Q: The target is UCP020217 from Desulfonema limicola, possibly just one domain of it: MYREKKGNILGRHRNLAWKLAEEAAGLLKKLFCAQKVVVFGSLTSETNFTEWSDIDLAAWGLPLCDYYKAVAAVTGLSPDFEINLVVPGMCSESLLKKIMTQGIAI
The starting binder is a nanobody, numbered sequentially: EVQLQESGGGLVQAGGSLRLSCAASGSISNVIYNGWYRQAPGKQREVVAVIIDNGGKYYVDSVKGRFTISRDNAKNTVYLQMNSLKPEDTAVYYCNVVTFGGEIVVEWGKGTLVTVSS

Computed backbone of the complex, before any changes:
């Protein structure tokens, strides 16, 4: 019983995180020229996303000079989740490959 | 330090209009972002509208065409004009401001209740 109740709370938490990720992508596309936004990291896993997990986003087409403004904007979206935003020019090749192969475009 | 206060909430019939205001006290600099959010009972706080420093605006799909965000920089005040209100717009509405002068700082208002009756 306790395990099922905790599992439901974590599942609801993950669903809220997905909804927020979609709003962040919409904001990034509308206001910061993002052409493609990909969710990666633990949010893409049904079992690895915890109450301590961040939302990890990668954005293409976002001018590097606007990066910190974009980070500020997505930081303002919720007090409940931390959103980590990366752009391709900041990624190692190995991270970028992981994002492109394991991430979910939104 | 900046403090935000929302006003303009209240009870309104479906189809009606309200204008929310978000006044900032104190000195504000390096504003990147102002936003309006809402939280209905039992739900997560969700974005409603955003305006950024270059004047670009973003709206969630459920309010597009009905709500308008605007900013008066001389008064340090952000507005949300809400037209064609629906019962599903009932929520506590919050504003925020995000600044960047070396680190990101987010300040939230205390909220104003909007109730839309059928």
């Amino acid at each position: 019983m306790y395990r099922e109740k905790k599992g439901n709370i974590l599942g609801r938490h993950r669903n809220l995180a997905w909804k927020l990720a979609e709003e962040a992508a919409g904001l990034l596309k509308k206001l910061f020229c993002a052409q493609k936004v990909v969710v990666f990291g633990s949010l893409t896993s049904e079992t690895n996303f915890t109450e301590w997990s961040d939302i990890d986003l990668a954005a293409w087409g976002l001018p590097l000079c606007d990066y910190y403004k974009a980070v500020a904007a997505v930081t303002g979206l919720s007090p409940d989740f931390e959103i980590n935003l990366v752009v391709p020019g900041m990624c190692s090749e190995s991270l970028l490959k992981k994002i492109m192969t394991q991430g979910i475009a939104i | 330090e900046v403090q935000l206060q929302e006003s303009g909430g209240g009870l309104v019939q479906a189809g009606g209009s309200l204008r929310l205001s978000c006044a900032a006290s104190g000195s504000i600099s390096n504003v990147i972002y102002n936003g309006w959010y809402r939280q209905a009972p039992g739900k997560q706080r969700e974005v409603v509208a955003v305006i950024i420093d270059n004047g670009g605006k973003y709206y969630v799909d459920s309010v597009k065409g009905r709500f308008t965000i605007s900013r008066d920089n001389a008064k340090n005040t952000v507005y949300l004009q809400m037209n064609s209100l629906k019962p599903e717009d009932t929520a506590v509405y919050y504003c925020n401001v995000v600044t960047f002068g070396g680190e990101i700082v987010v300040e939230w208002g205390k909220g104003t209740l909007v109730t839309v009756s059928s």
Where do they meet?

A: Mainly on the target's helices, along L16 to L31 and D66 to L77, with loop residues F32, P79 and D80. The nanobody uses all three CDR loops and part of its framework. Every structure and outcome here is computed, not measured.

Q: Is predicted binding preserved, improved or reduced by F to I at position 100, in CDR3?

A: Improved, so the substitution stays. The binder's F100 packs against target Y68, while I100 reaches both Y68 and A72, and binder I104 also meets Y68. A compact, branched side chain seems to fit this helix better.

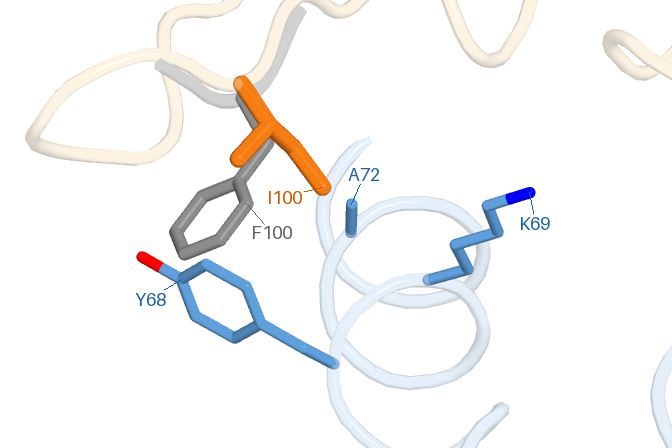
F to I at position 100 beside target Y68, K69 and A72, with the old side chain gray, the new orange and the target blue. Only one of the repeated predictions is pictured each time, with dashes for its possible hydrogen bonds; the discussion ignores those that don't recur across predictions.

Q: Tell me what G to V at position 102, in CDR3, does to predicted affinity.

A: Leaves it about unchanged. Glycine only grazes target Y68, and valine finds no lasting contact, so the binder keeps G102.

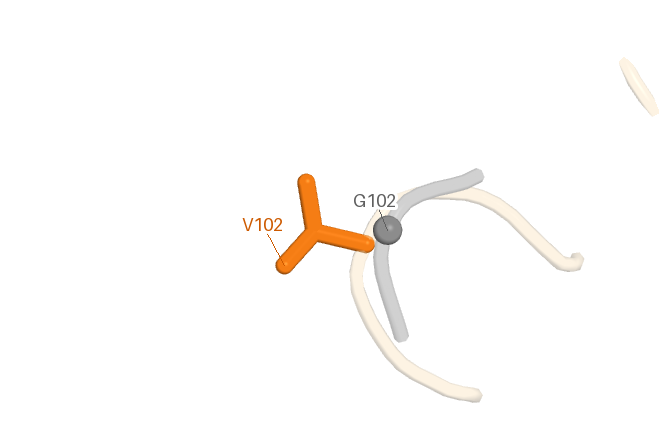
G to V at position 102, with no target residue near enough to draw.

Q: Where is the mutant with Y to W at position 58, in CDR2, predicted to land relative to the best design so far?

A: Above it, and it takes over. Tryptophan keeps tyrosine's contacts with target G26, L27, K30 and L31 and adds E23, which binder V47 gives up. Target G26 has no side chain, which probably leaves room for a broad ring to lie flat.

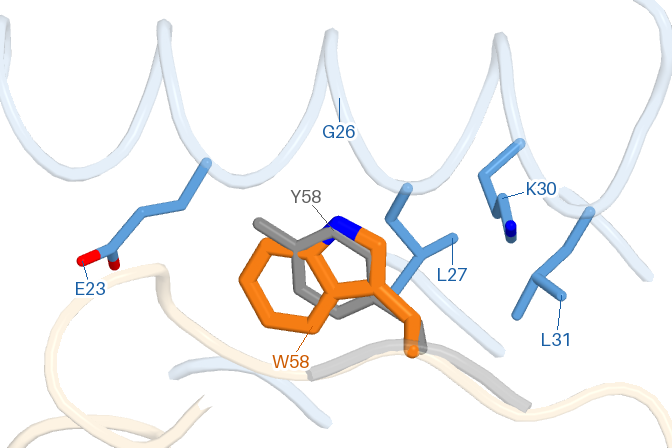
Y to W at position 58, with target E23, G26, L27, K30 and L31.

Q: Comment on whether D to N at position 53, in CDR2, favors or disfavors predicted binding.

A: It strongly disfavors it. The binder's D53 forms a salt bridge with target K69, which neutral asparagine hardly reaches, and binder I104 loses target Y68. The likely cost is giving up the bridge with nothing in its place.

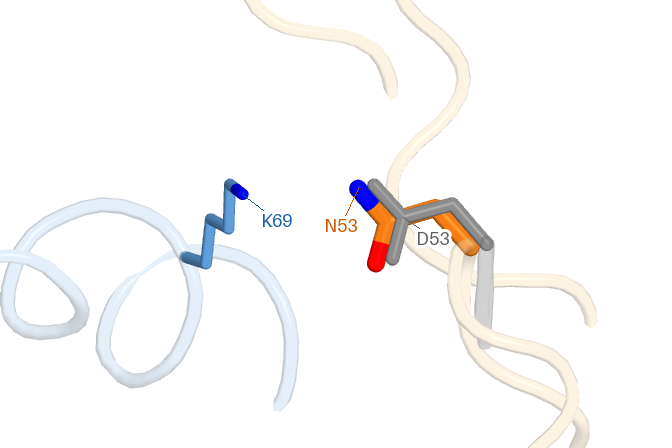
D to N at position 53, with target K69.

Q: Report the expected outcome of V to Y at position 98 with V to L at position 106, both in CDR3.

A: Likely much impaired. Binder V98 rests on target A72, and V106 skims T75 and G76. The mutant cannot be placed reliably on the target. Larger side chains may crowd the helix, but neither substitution can be singled out.

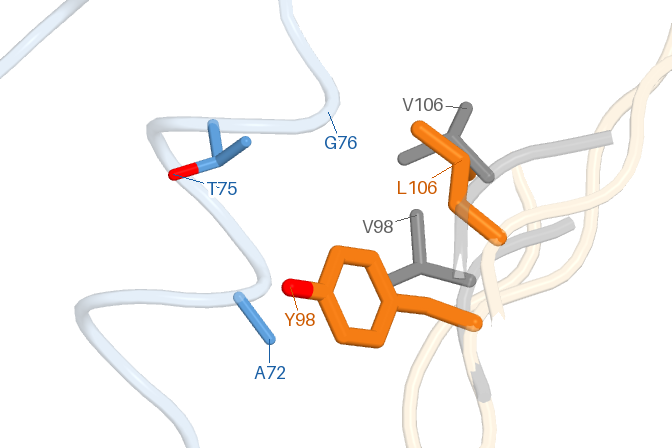
V to Y at position 98 and V to L at position 106, with target A72, T75 and G76.

Q: Would I to V at position 32, in CDR1, with D to Y at position 53 bind better or worse?

A: Better, by prediction, and both carry forward. Binder V32 keeps target K69 and adds A72. Binder Y53 trades the salt bridge for packing against K69, which binder I100 now touches too. Lysine's long carbon chain can plausibly support a ring, though this pair alone cannot assign the credit.

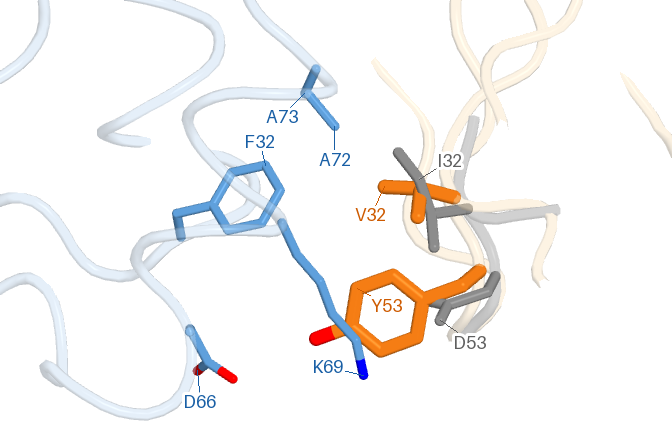
I to V at position 32 and D to Y at position 53, with target F32, D66, K69, A72 and A73.

Q: Does G to F at position 56, in CDR2, preserve, improve or reduce predicted binding?

A: It reduces it sharply. The binder's G56 only brushes target L31, and with phenylalanine no dependable binding pose emerges. The loop may need glycine's backbone freedom, or lack room for a ring.

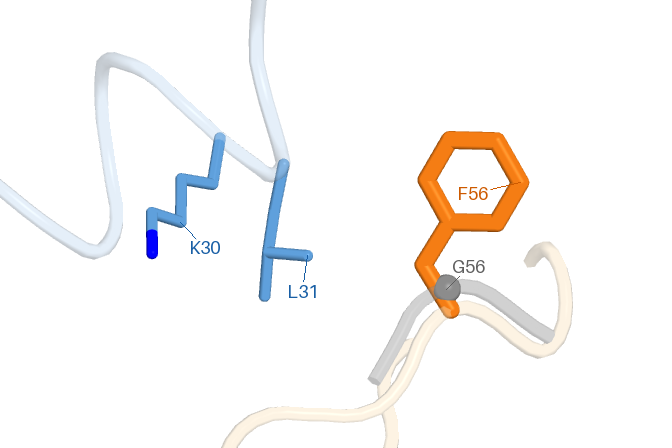
G to F at position 56, with target K30 and L31.

Q: What do W to N at position 58 and I to L at position 104, in CDR3, do to predicted affinity?

A: They lower it greatly, leaving the pose uncertain. Binder W58 covers target residues from E23 to L31, while I104 packs against Y68, V71, A72 and T75. Both hydrophobic patches are altered at once, so either substitution could be responsible.

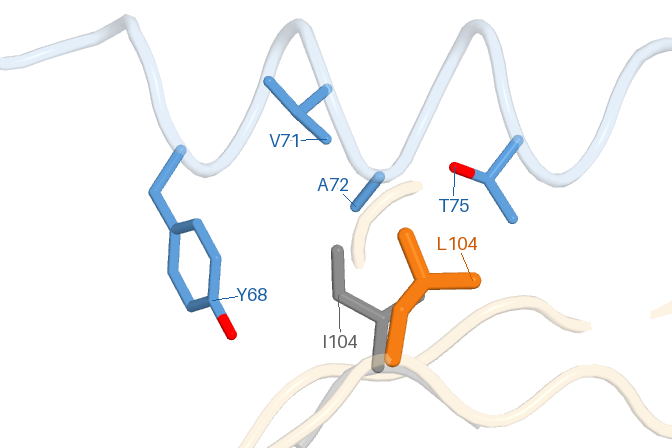
I to L at position 104, laid onto the earlier design's pose, with target Y68, V71, A72 and T75.

Q: Where does K to T at position 57, in CDR2, land in the predictions?

A: On par with the best design so far, which stands. Lysine lightly touches target K30 and L31. Threonine gains a backbone hydrogen bond to K30, with no clear benefit.

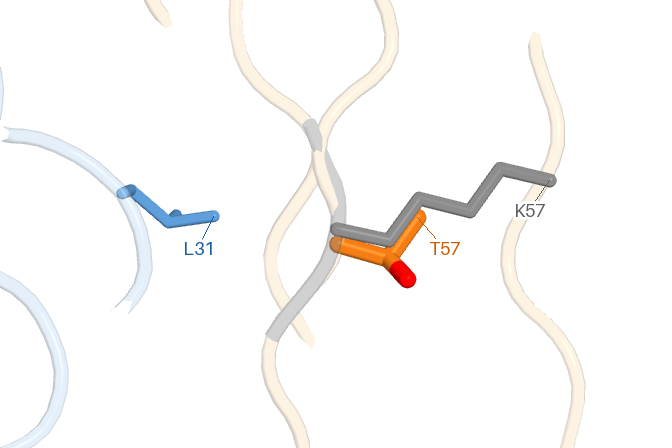
K to T at position 57, with target L31.

Q: Does G to H at position 56 with I to L at position 100 favor or disfavor predicted binding?

A: It heavily disfavors it. Histidine, like glycine, scarcely meets target L31. Binder L100 keeps target Y68 and K69 but loses A72, and binder I104 loses Y68. The phenylalanine result makes position 56 suspect, but leucine may contribute.

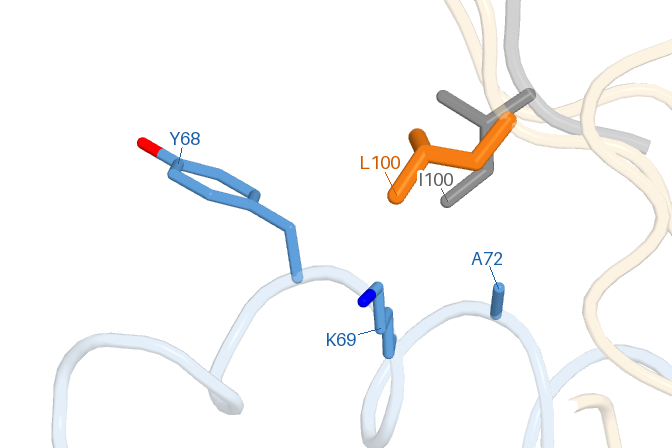
I to L at position 100, with target Y68, K69 and A72.

Q: What is expected from Y to N at position 33, in CDR1, with G to S at position 102?

A: Likely impaired binding. Binder Y33 lies against target A73 and G76, whereas N33 keeps only A73. Binder S102 makes no stable contact, and framework Q44 gains target D80. These shifts do not reveal which substitution hurts.

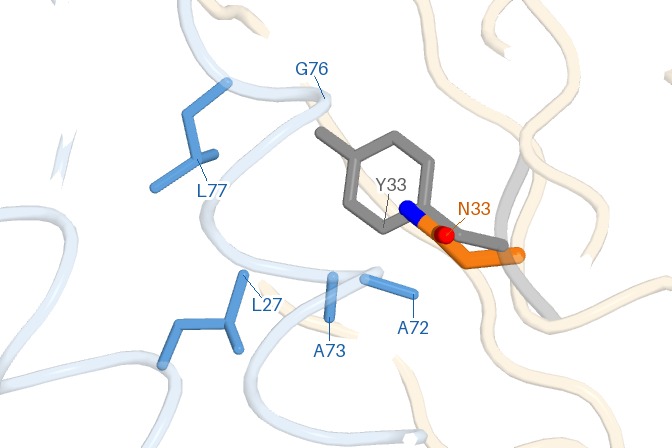
Y to N at position 33, with target L27, A72, A73, G76 and L77.

Q: Would Y to W at position 53 be predicted to bind better or worse?

A: Neither, so tyrosine stays. Tryptophan keeps target K69 and adds F32, while binder V32 loses target A72. The gain and loss may offset each other.

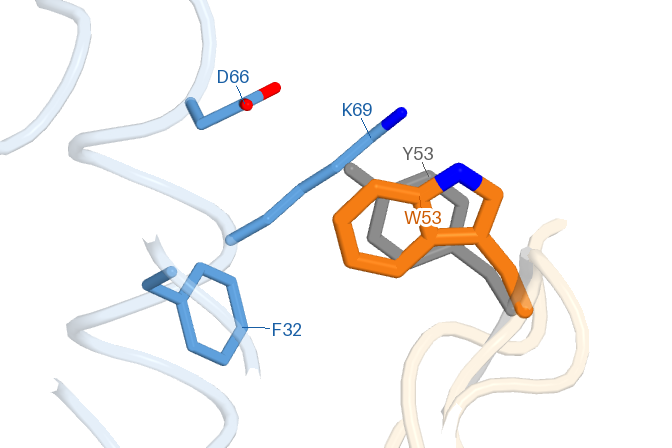
Y to W at position 53, with target F32, D66 and K69.

Q: Is predicted binding preserved, improved or reduced following Y to S at position 33?

A: Improved, making this the best design so far. Serine gives up tyrosine's packing on target A73 and G76, only grazing A73. Binder V106 now packs against G76, while I104 loses target Y68. The contacts do not readily explain the gain, and since the asparagine mutant fares worse, smaller is not necessarily better.

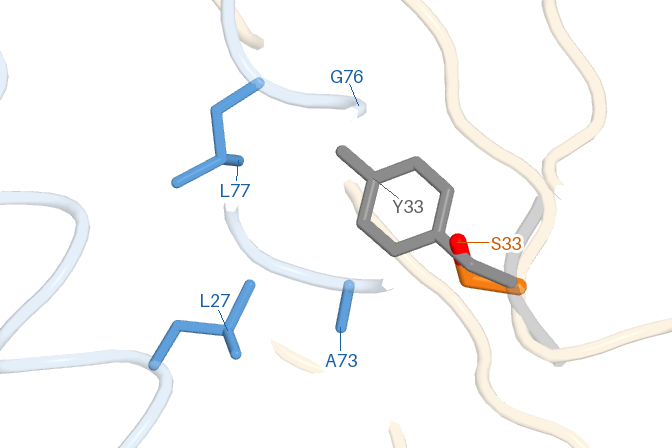
Y to S at position 33, with target L27, A73, G76 and L77.

Q: Tell me what V to I at position 32 does to predicted affinity.

A: Leaves it much the same, and valine remains. Both pack against target K69 and A72, though only valine also meets A73. This reversal suggests that binder Y53 supplies most of the gain from their earlier pairing.

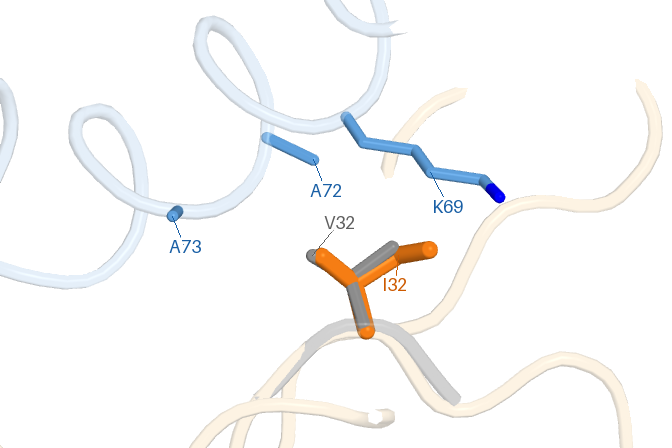
V to I at position 32, with target K69, A72 and A73.

Q: Where is I to D at position 104 predicted to land?

A: Far below the best design so far. Isoleucine packs against target V71, A72 and T75, while aspartate hardly touches even A72. Binder Q44 gains target D80, but a charge probably suits this largely nonpolar patch poorly.

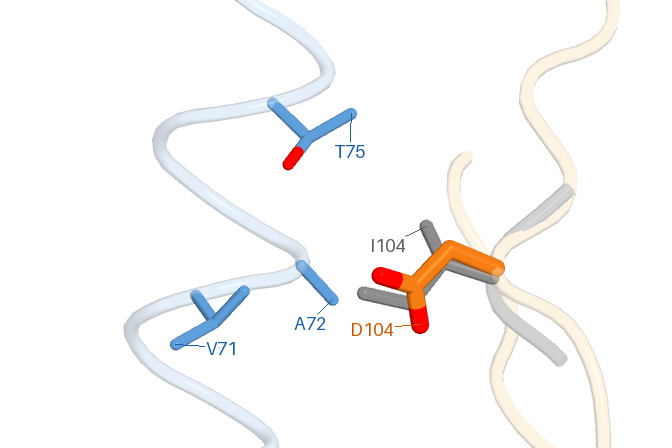
I to D at position 104, with target V71, A72 and T75.

Q: Comment on whether W to V at position 58 favors or disfavors predicted binding.

A: It disfavors it. Valine keeps target K30 and L31 but loses E23, G26 and L27, although binder I104 gains target Y68 and binder V106 gains T75. Being hydrophobic seems insufficient here without the ring's breadth.

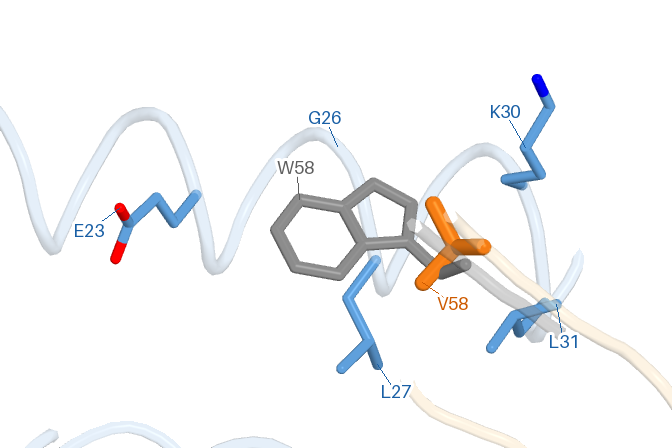
W to V at position 58, with target E23, G26, L27, K30 and L31.

Q: Report the expected outcome of I to L at position 52, in CDR2, with K to T at position 57.

A: Likely severely impaired. Leucine meets target L31 and F32 just as isoleucine does, and threonine, like lysine, only skims K30 and L31, so the contacts offer no explanation. Threonine alone makes little difference in an earlier design, which points to position 52 and perhaps to isoleucine's branching.

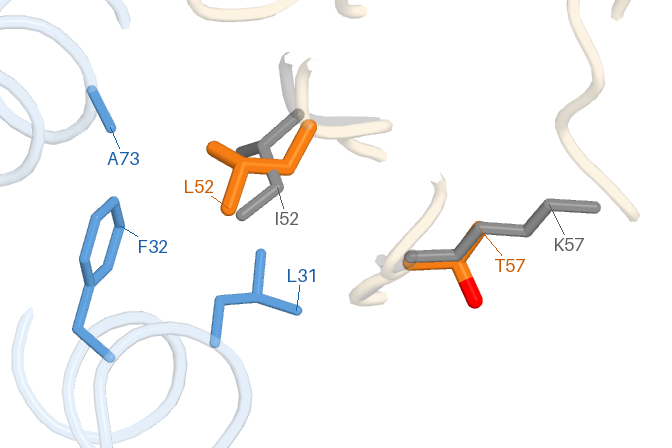
I to L at position 52 and K to T at position 57, with target L31, F32 and A73.

Q: Which design is best overall?

A: The one carrying V32, S33, Y53, W58 and I100. It is predicted to bind far better than the start, with a confidently modelled interface: EVQLQESGGGLVQAGGSLRLSCAASGSISNVVSNGWYRQAPGKQREVVAVIIYNGGKWYVDSVKGRFTISRDNAKNTVYLQMNSLKPEDTAVYYCNVVTIGGEIVVEWGKGTLVTVSS

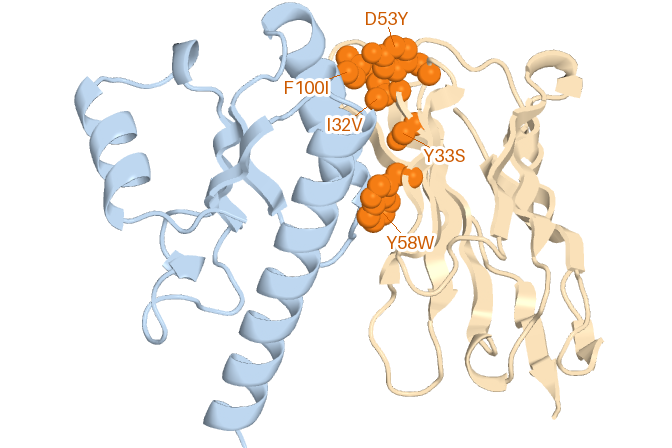
The final complex, target pale blue and binder pale orange, with side chains that differ from the start as orange spheres.

Q: What does this target want from a binder?

A: The predictions favor hydrophobic side chains of the right shape on two patches. Over target E23 to F32, that means a broad ring at binder position 58, preferably tryptophan, and probably isoleucine at 52. Along target Y68 to T75, it means isoleucine at binder positions 100 and 104, valine or isoleucine at 32, and tyrosine or tryptophan at 53 against K69. Serine is favored at 33.

The final model also retains hydrogen bonds from binder Y37 and N96 to the target G76 backbone, and a salt bridge from binder E46 to target K19, though no mutant tests them. Binder positions 57 and 102 offer little gain. The predictions argue against aspartate at 104, asparagine at 53, a small side chain at 58, bulk in place of G56, and enlarging V98 and V106 together.